# Mutations at the interface of a helical minibinder and a Paracoccaceae cupin

A loop phenylalanine, the only aromatic residue in the site, marked the binding surface of this cupin domain-containing protein from Paracoccaceae. Around it lay isoleucines, prolines, serines and several charged side chains. The binder was a 63-residue miniprotein that faced this surface with its second and third helices.

Target sequence: MRTRSAPPRRTLSRFDTSTFTPLLAFGDSEGTMLWHNISFDAESGTGSYMLVMAPGASSAPHRHRGAEEFYVLEGELIDFDGQIYRAGDFVRLAPGTAHSSLSPEGCKLLVTHWGRTERVGIGELEPLS

Starting binder sequence: MEEVERVVFSEVGDSERARRNALRYARNLFRAAGGRLSPEELEGLKRIARNIAAALERIERER

Predicted complex (target, then binder):
């Protein structure tokens, strides 16, 4: 007797913000970041998801134990150290990187994590370059 | 919060857009820290405010 089915071989996600829900993470209690899960697993901290940051949305300081990669589909994102990411940019943050970012006008991202994240203090943020 | 706002104004000079965005971000950082900042965290916030203002000015120049 099987009590659970095998995962499907193919899943398809489209960037349709009408289906996104509040992420409510990275210090965002106001729901300024909306997401749609693709393969992200909260226990392992690995996988991909689609993210929309509303104008003025920001993430609280946090550290990625594994790598984080993201592609900017639309808009702009500014990291705490002043680095600007624009539509078309693909960004990789190495394992152990701590950062916090702001999207002044909002943005759309495809994000992949390769390990758990943890909250950190402002004092733990060192320039990435 | 008033101290955080004062710090942001001292670090973000003349652009209404830069000021608005820097204040919003500073409020989020302050809230994430639990509503209190150590002296070291306050210095970090000043640095972040300068970085954000410079980035916004650069974006405006490149248009």

All structures were predicted, and every verdict on binding was computed from those models rather than measured. Each mutant was built on, and compared with, the best design so far, called the incumbent. Mutations always refer to the binder.

## R24->K

R24->K, in helix 2, left predicted binding unchanged. Lysine lay against target G56 as arginine had, suggesting that either long, basic side chain could cover this glycine. The starting design remained the incumbent.

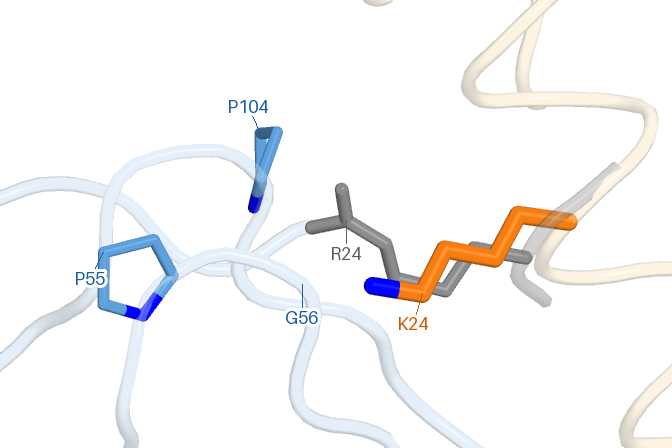
R24->K near target P55, G56 and P104, with the old side chain in gray, the new one in orange and target residues in blue. In every panel, a dashed line is a polar contact in that particular model; some don't hold up in repeat predictions, and the text doesn't count them.

## N21->Y and A32->D

With N21->Y and A32->D, both in helix 2, predicted affinity was higher. N21 had touched only target P104, whereas tyrosine also reached G56 and hydrogen-bonded to the P104 backbone. At position 32, a backbone hydrogen bond to target R119 gave way to a salt bridge with it and contact with A60. A ring against proline and an acid beside arginine were both plausible gains, but neither was tested alone. This mutant became the incumbent.

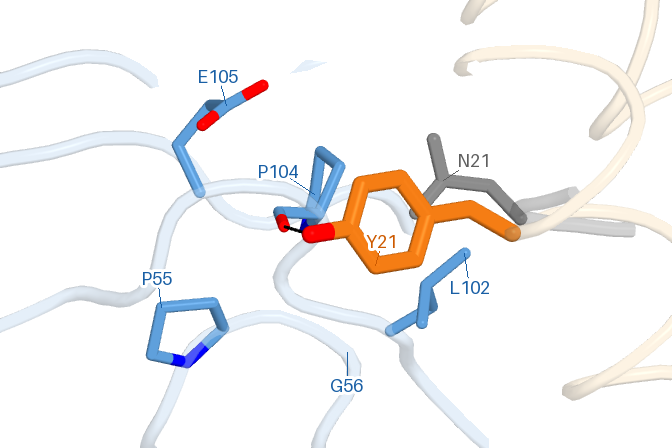
N21->Y beside target G56, P104 and E105.

## Y25->L

The helix 2 mutant Y25->L was predicted to bind more weakly and was discarded. Tyrosine had contacted target S58 and L102 and hydrogen-bonded to both the side chain and backbone of S100. Leucine retained only L102. This serine-rich patch probably needed the reach and hydroxyl group of tyrosine, and new hydrogen bonds elsewhere did not compensate.

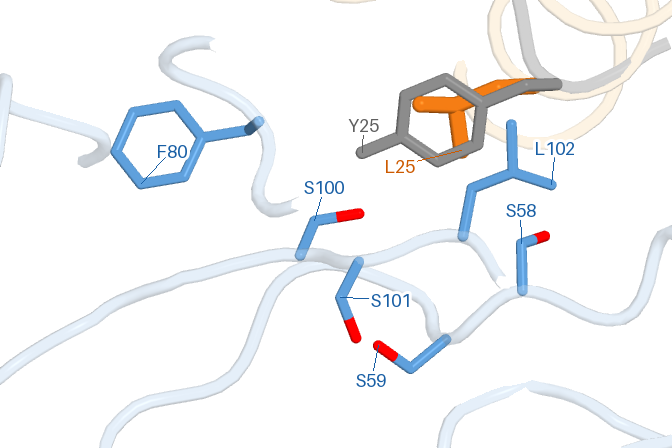
Y25->L among target S58, S100 and L102.

## A33->W and I52->L

Combining A33->W in helix 2 with I52->L in helix 3 reduced predicted binding. A33 had grazed target I122, but the much larger tryptophan found no lasting partner. I52 had rested against target I78, while leucine only brushed I78 and L102. The salt bridge from binder D32 to target R119 also disappeared. Looser packing may have contributed, although the cost could not be assigned to either mutation. Neither was kept.

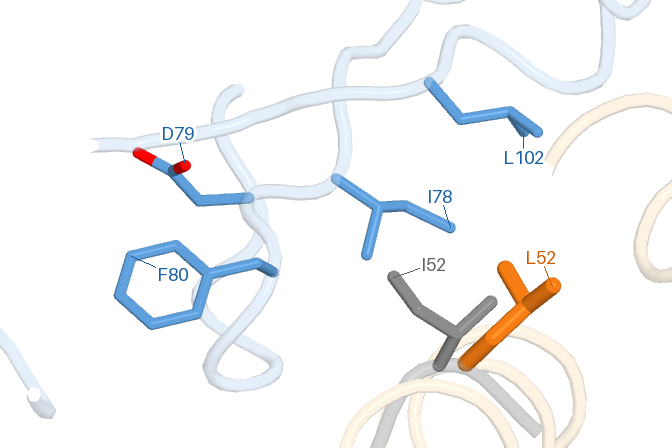
I52->L near target I78, F80 and L102.

## L29->I

The calculation disfavored L29->I, in helix 2. Isoleucine preserved the contact with target P61 and added I122, while the distant salt bridge from binder R63 to target E76 was lost. These contacts offered no clear explanation. A β-branched side chain may have suited this helical position less well, and leucine stayed.

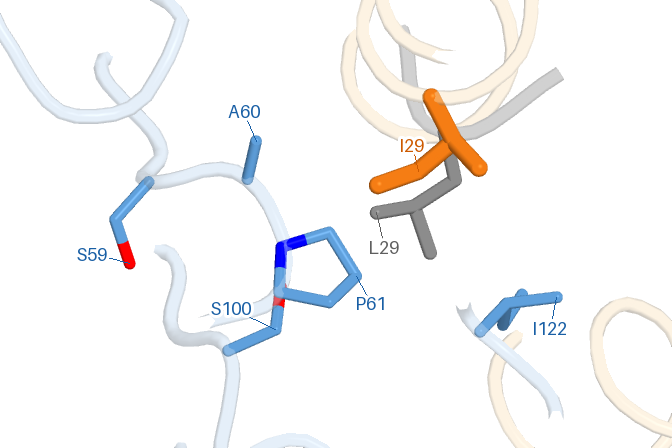
L29->I near target P61 and I122.

## R24->K and L45->I

Pairing R24->K in helix 2 with L45->I in helix 3 made no appreciable difference to predicted affinity. Position 24 still covered target G56, and isoleucine replaced leucine against target I122. Both conservative changes apparently preserved the local chemistry, and the incumbent stood.

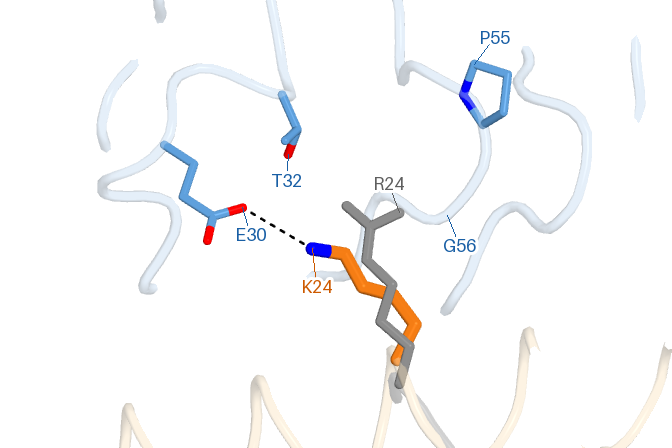
R24->K beside target P55 and G56.

## L56->V

Predicted binding was unchanged by L56->V, in helix 3. Leucine had spanned target I78 and P104, whereas the shorter valine reached only P104. The lost contact may have mattered little because binder I52, A55 and I59 also covered I78. The mutation was not adopted.

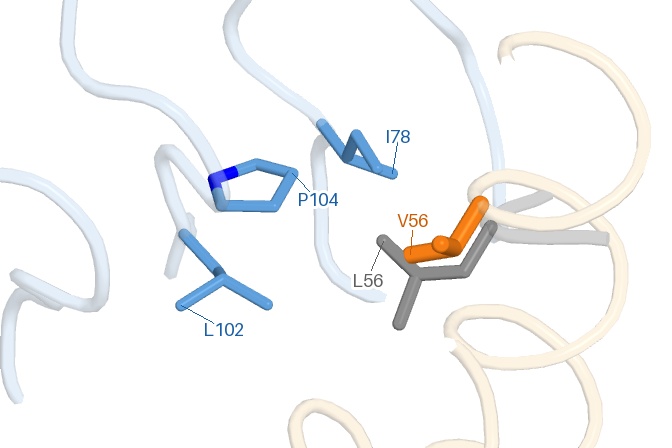
L56->V near target I78, L102 and P104.

## I48->E and R63->K

I48->E in helix 3, together with R63->K at the C-terminus, lowered predicted affinity. Glutamate still met target F80, but placed a charge where a hydrocarbon side chain had faced the ring. Lysine lost the salt bridges that arginine had made with target E76 and E105, and binder Y25 lost its hydrogen bond to the target S100 backbone. Either mutation could have been responsible, and both were dropped.

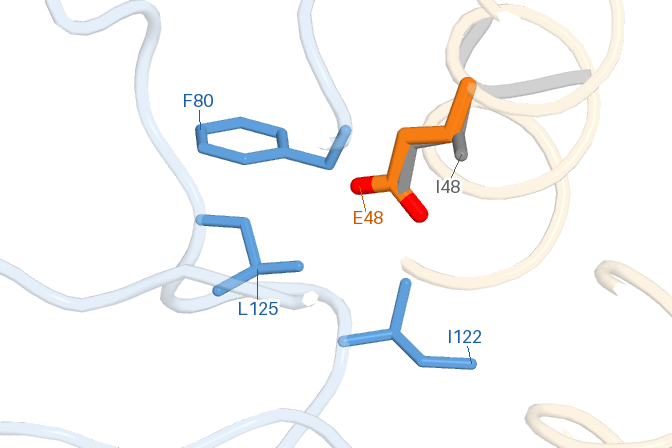
I48->E near target F80, I122 and L125.

## E41->N and I59->V

A mutant carrying E41->N and I59->V, both in helix 3, was predicted to bind more weakly. Asparagine turned a glancing approach into contact with target I122 and a hydrogen bond to the G123 backbone. I59 had covered target E76, I78 and I84, of which valine kept only I84. Reduced coverage of these strands was a plausible cause, though it was not isolated. The incumbent was retained.

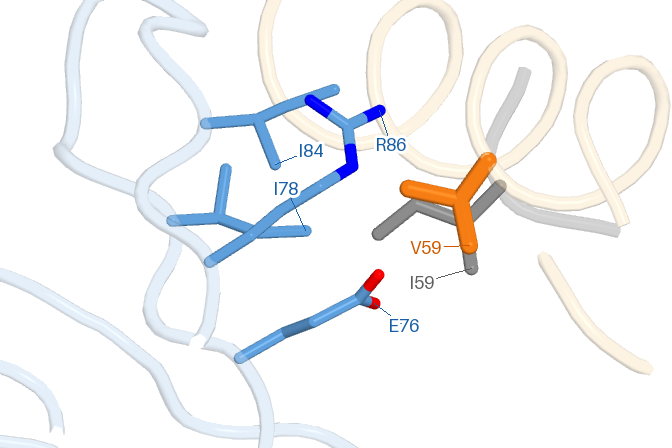
I59->V facing target E76, I78 and I84.

## N28->Q and A55->S

N28->Q in helix 2 and A55->S in helix 3 were together neutral in the calculation. Glutamine gave up the hydrogen bond to target S58 and merely skimmed that residue and G27. Serine kept the contacts of alanine with target I78, G82 and I84, adding a hydrogen bond to the G82 backbone. The changes may have offset each other, or both may have been minor. Neither was carried forward.

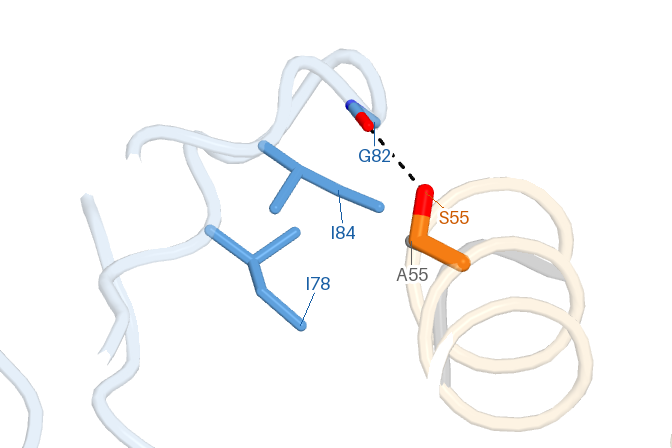
A55->S against target I78, G82 and I84.

## D32->Q and E62->N

With D32->Q in helix 2 and E62->N in helix 3, predicted affinity stayed about level. Glutamine remained against target A60 but formed no salt bridge with R119, and asparagine lost the bridge to target R86. These ion pairs therefore seemed dispensable, perhaps because water competes well for surface charges. The incumbent kept both acids.

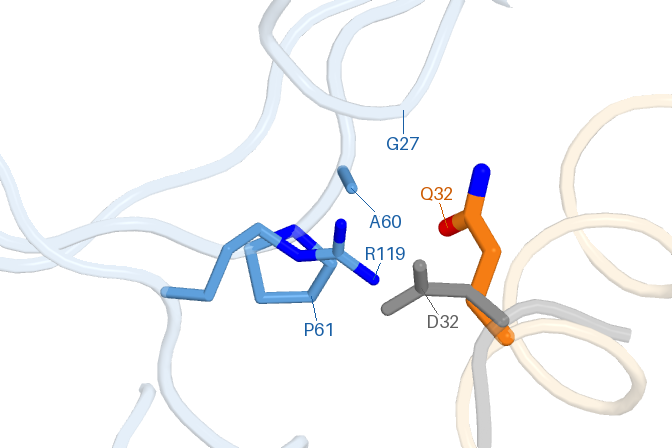
D32->Q near target A60, P61 and R119.

## Y21->F and L45->I

Introducing Y21->F in helix 2 and L45->I in helix 3 left predicted binding essentially as it was. Phenylalanine still covered target G56 and P104, without the hydrogen bond to the P104 backbone, and position 45 again stayed against target I122. The ring at position 21 thus appeared to matter more than its hydroxyl. The pair was set aside.

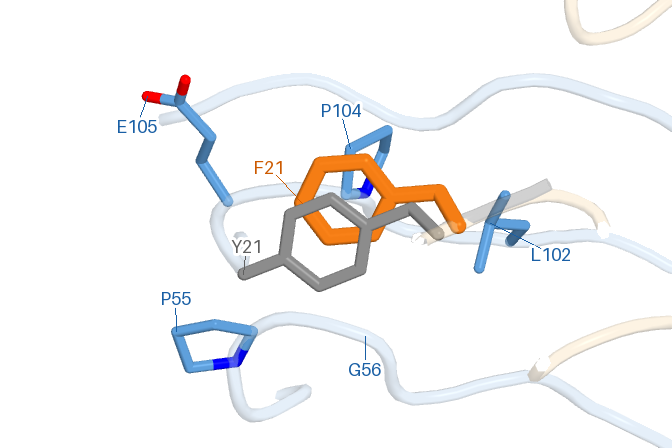
Y21->F beside target G56, L102 and P104.

## G44->S

G44->S, in helix 3, was neither favored nor disfavored by the calculation. Glycine had only grazed target I122, and serine made similarly faint contact with I122 and G123. The small addition seemed to bury little surface and was not retained.

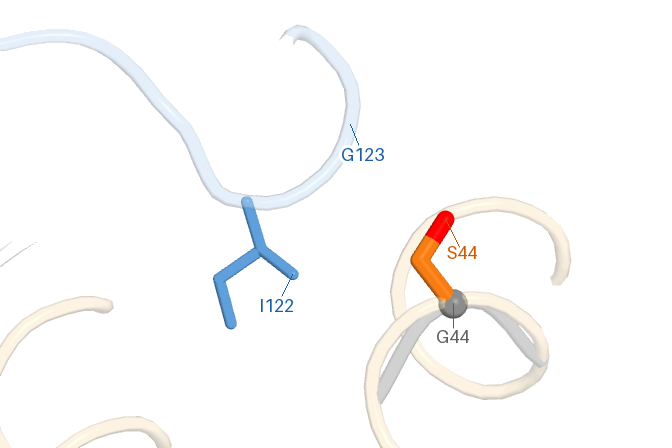
G44->S near target I122 and G123.

## R17->W

R17->W, in helix 2, improved predicted binding. Arginine had formed a salt bridge with target E105, while tryptophan lay across both P104 and E105. An unfavorable approach between binder R58 and target R86 also disappeared, although that had happened in other mutants without benefit. The broad indole ring probably gained more by covering the proline loop than the ion pair had supplied. This mutant became the incumbent.

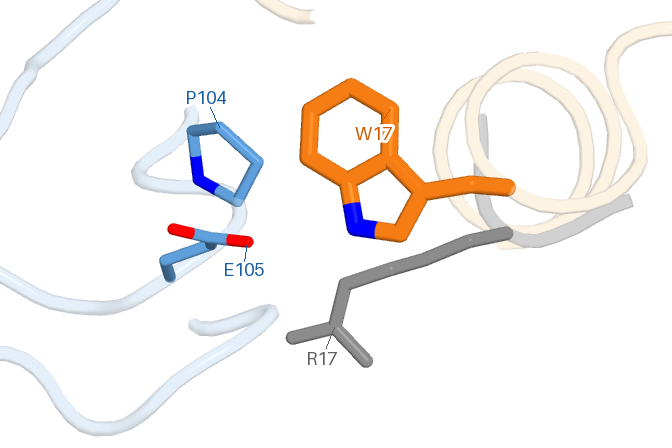
R17->W beside target P104 and E105.

## G44->K and I48->V

The helix 3 pair G44->K and I48->V was predicted to bind about as tightly as the incumbent. Unlike glycine, lysine settled against target I122, hydrogen-bonded to the G123 and L125 backbones and formed a salt bridge with E126. Valine preserved the contact with target F80. The added bonds brought no net gain, possibly because the target's C-terminal tail was mobile and solvated. Neither mutation was kept.

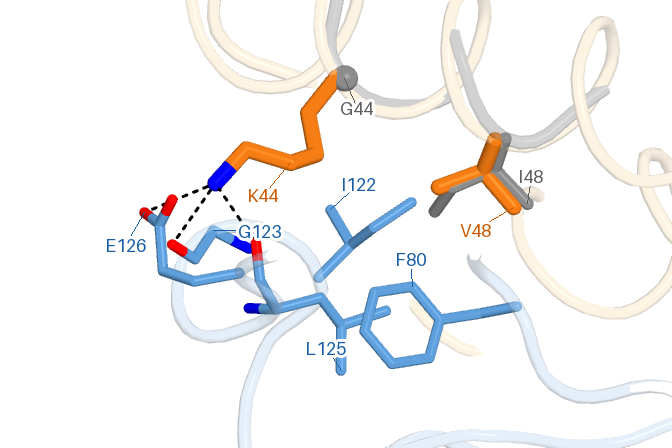
G44->K and I48->V with target F80, I122, G123, L125 and E126.

## E40->R and G44->K

Predicted affinity was also unmoved by E40->R with G44->K, both in helix 3. E40 had lacked a stable partner, but arginine bonded to the target G123 backbone and paired with E126. Lysine again engaged target G123, L125 and E126. Even with both basic residues, polar contacts at this edge seemed to add little, and the incumbent stood.

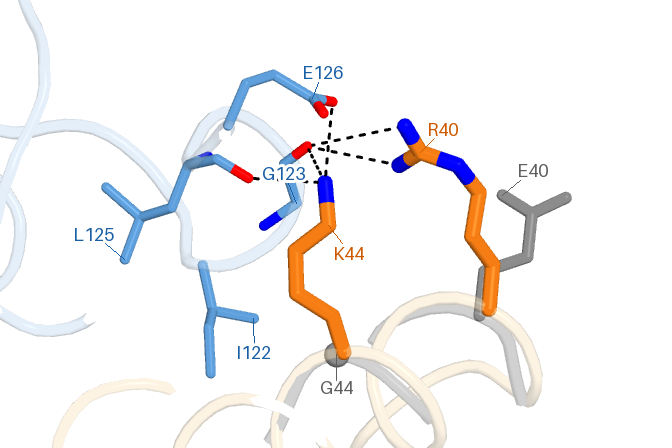
E40->R and G44->K near target G123, L125 and E126.

## L29->G

For L29->G, in helix 2, predicted affinity was far lower. Contact with target P61 vanished and the binder shifted, with its Y21 and R24 leaving target G56 and its W17 leaving target E105. Leucine probably helped seat the whole helix, and glycine may also have destabilized the helix itself. The mutant was discarded.

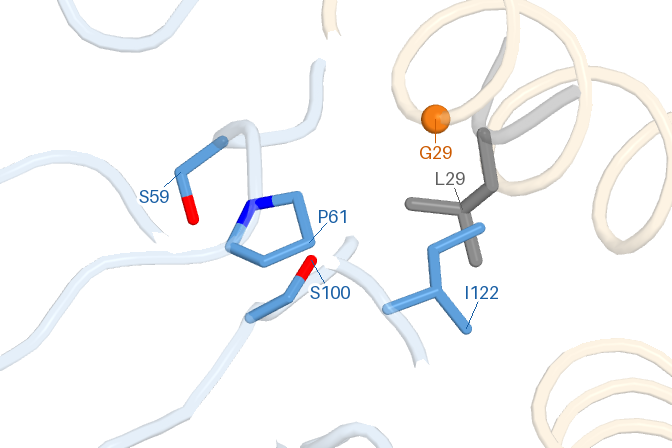
L29->G near target S59, P61 and I122.

## S10->A and G44->K

S10->A in helix 1, combined with G44->K in helix 3, produced no clear change in predicted binding. Position 10 made no persistent target contact as either residue. Lysine once more reached target I122, G123, L125 and E126, again without net benefit. Neither mutation was adopted.

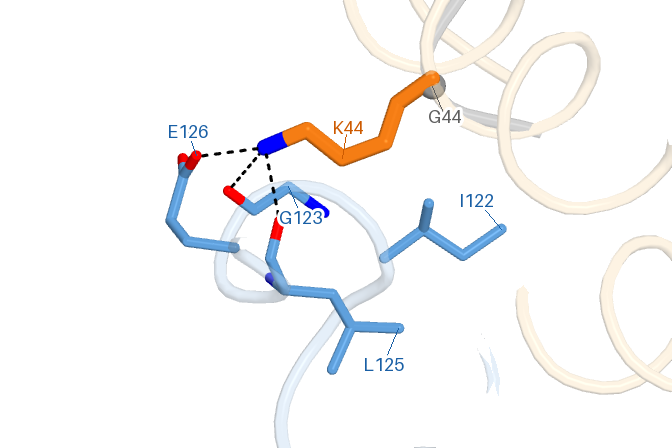
G44->K with target I122, G123, L125 and E126.

## Y25->A

Y25->A, in helix 2, was disfavored by the calculation and was not kept. Alanine still touched target L102 but lost S58 and the hydrogen bonds to S100. Binder I52 also came away from target I78 and F80. As with leucine, touching L102 was apparently not enough, and tyrosine may additionally have supported neighboring packing.

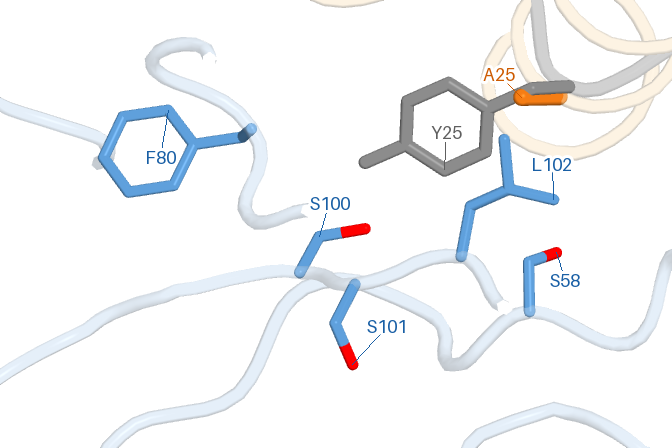
Y25->A among target S58, F80, S100 and L102.

## The resulting design and the preferences of the site

The best design carried R17->W, N21->Y and A32->D. It was predicted to bind much more tightly than the starting design, and its interface was modelled with confidence.

Final binder sequence: MEEVERVVFSEVGDSEWARRYALRYARNLFRDAGGRLSPEELEGLKRIARNIAAALERIERER

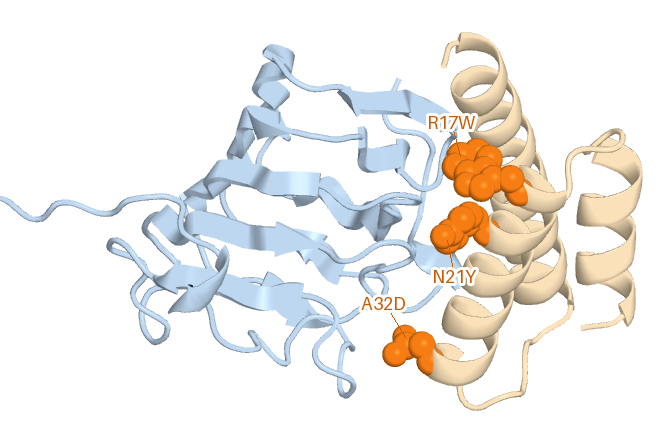
The final complex, with the target in pale blue, the binder in pale orange and side chains that differ from the start as orange spheres.

On binder helix 2, the predictions favored aromatic rings around target P104: tryptophan at position 17, the only mutation to help on its own, and tyrosine or phenylalanine at 21. Position 25 called for tyrosine, which reached target S58 and S100 as well as L102. Position 29 called for leucine against target P61.

On helix 3, the favored design presented aliphatic side chains at positions 48, 52, 56 and 59 to target F80, I78, P104 and I84, with a small residue at 55. Valine was tolerated at 56 and, in a paired mutant, at 48. Salt bridges from positions 32 and 62 appeared optional, and added bonds to the target's C-terminal tail brought no predicted gain.

The calculations argued against leucine or alanine at 25, isoleucine at 29 and, most strongly, glycine at 29. Evidence from paired mutations also advised caution over a charge facing target F80, a reshaped side chain at 52 or a shorter one at 59, although their partner mutations may have shared or caused those losses.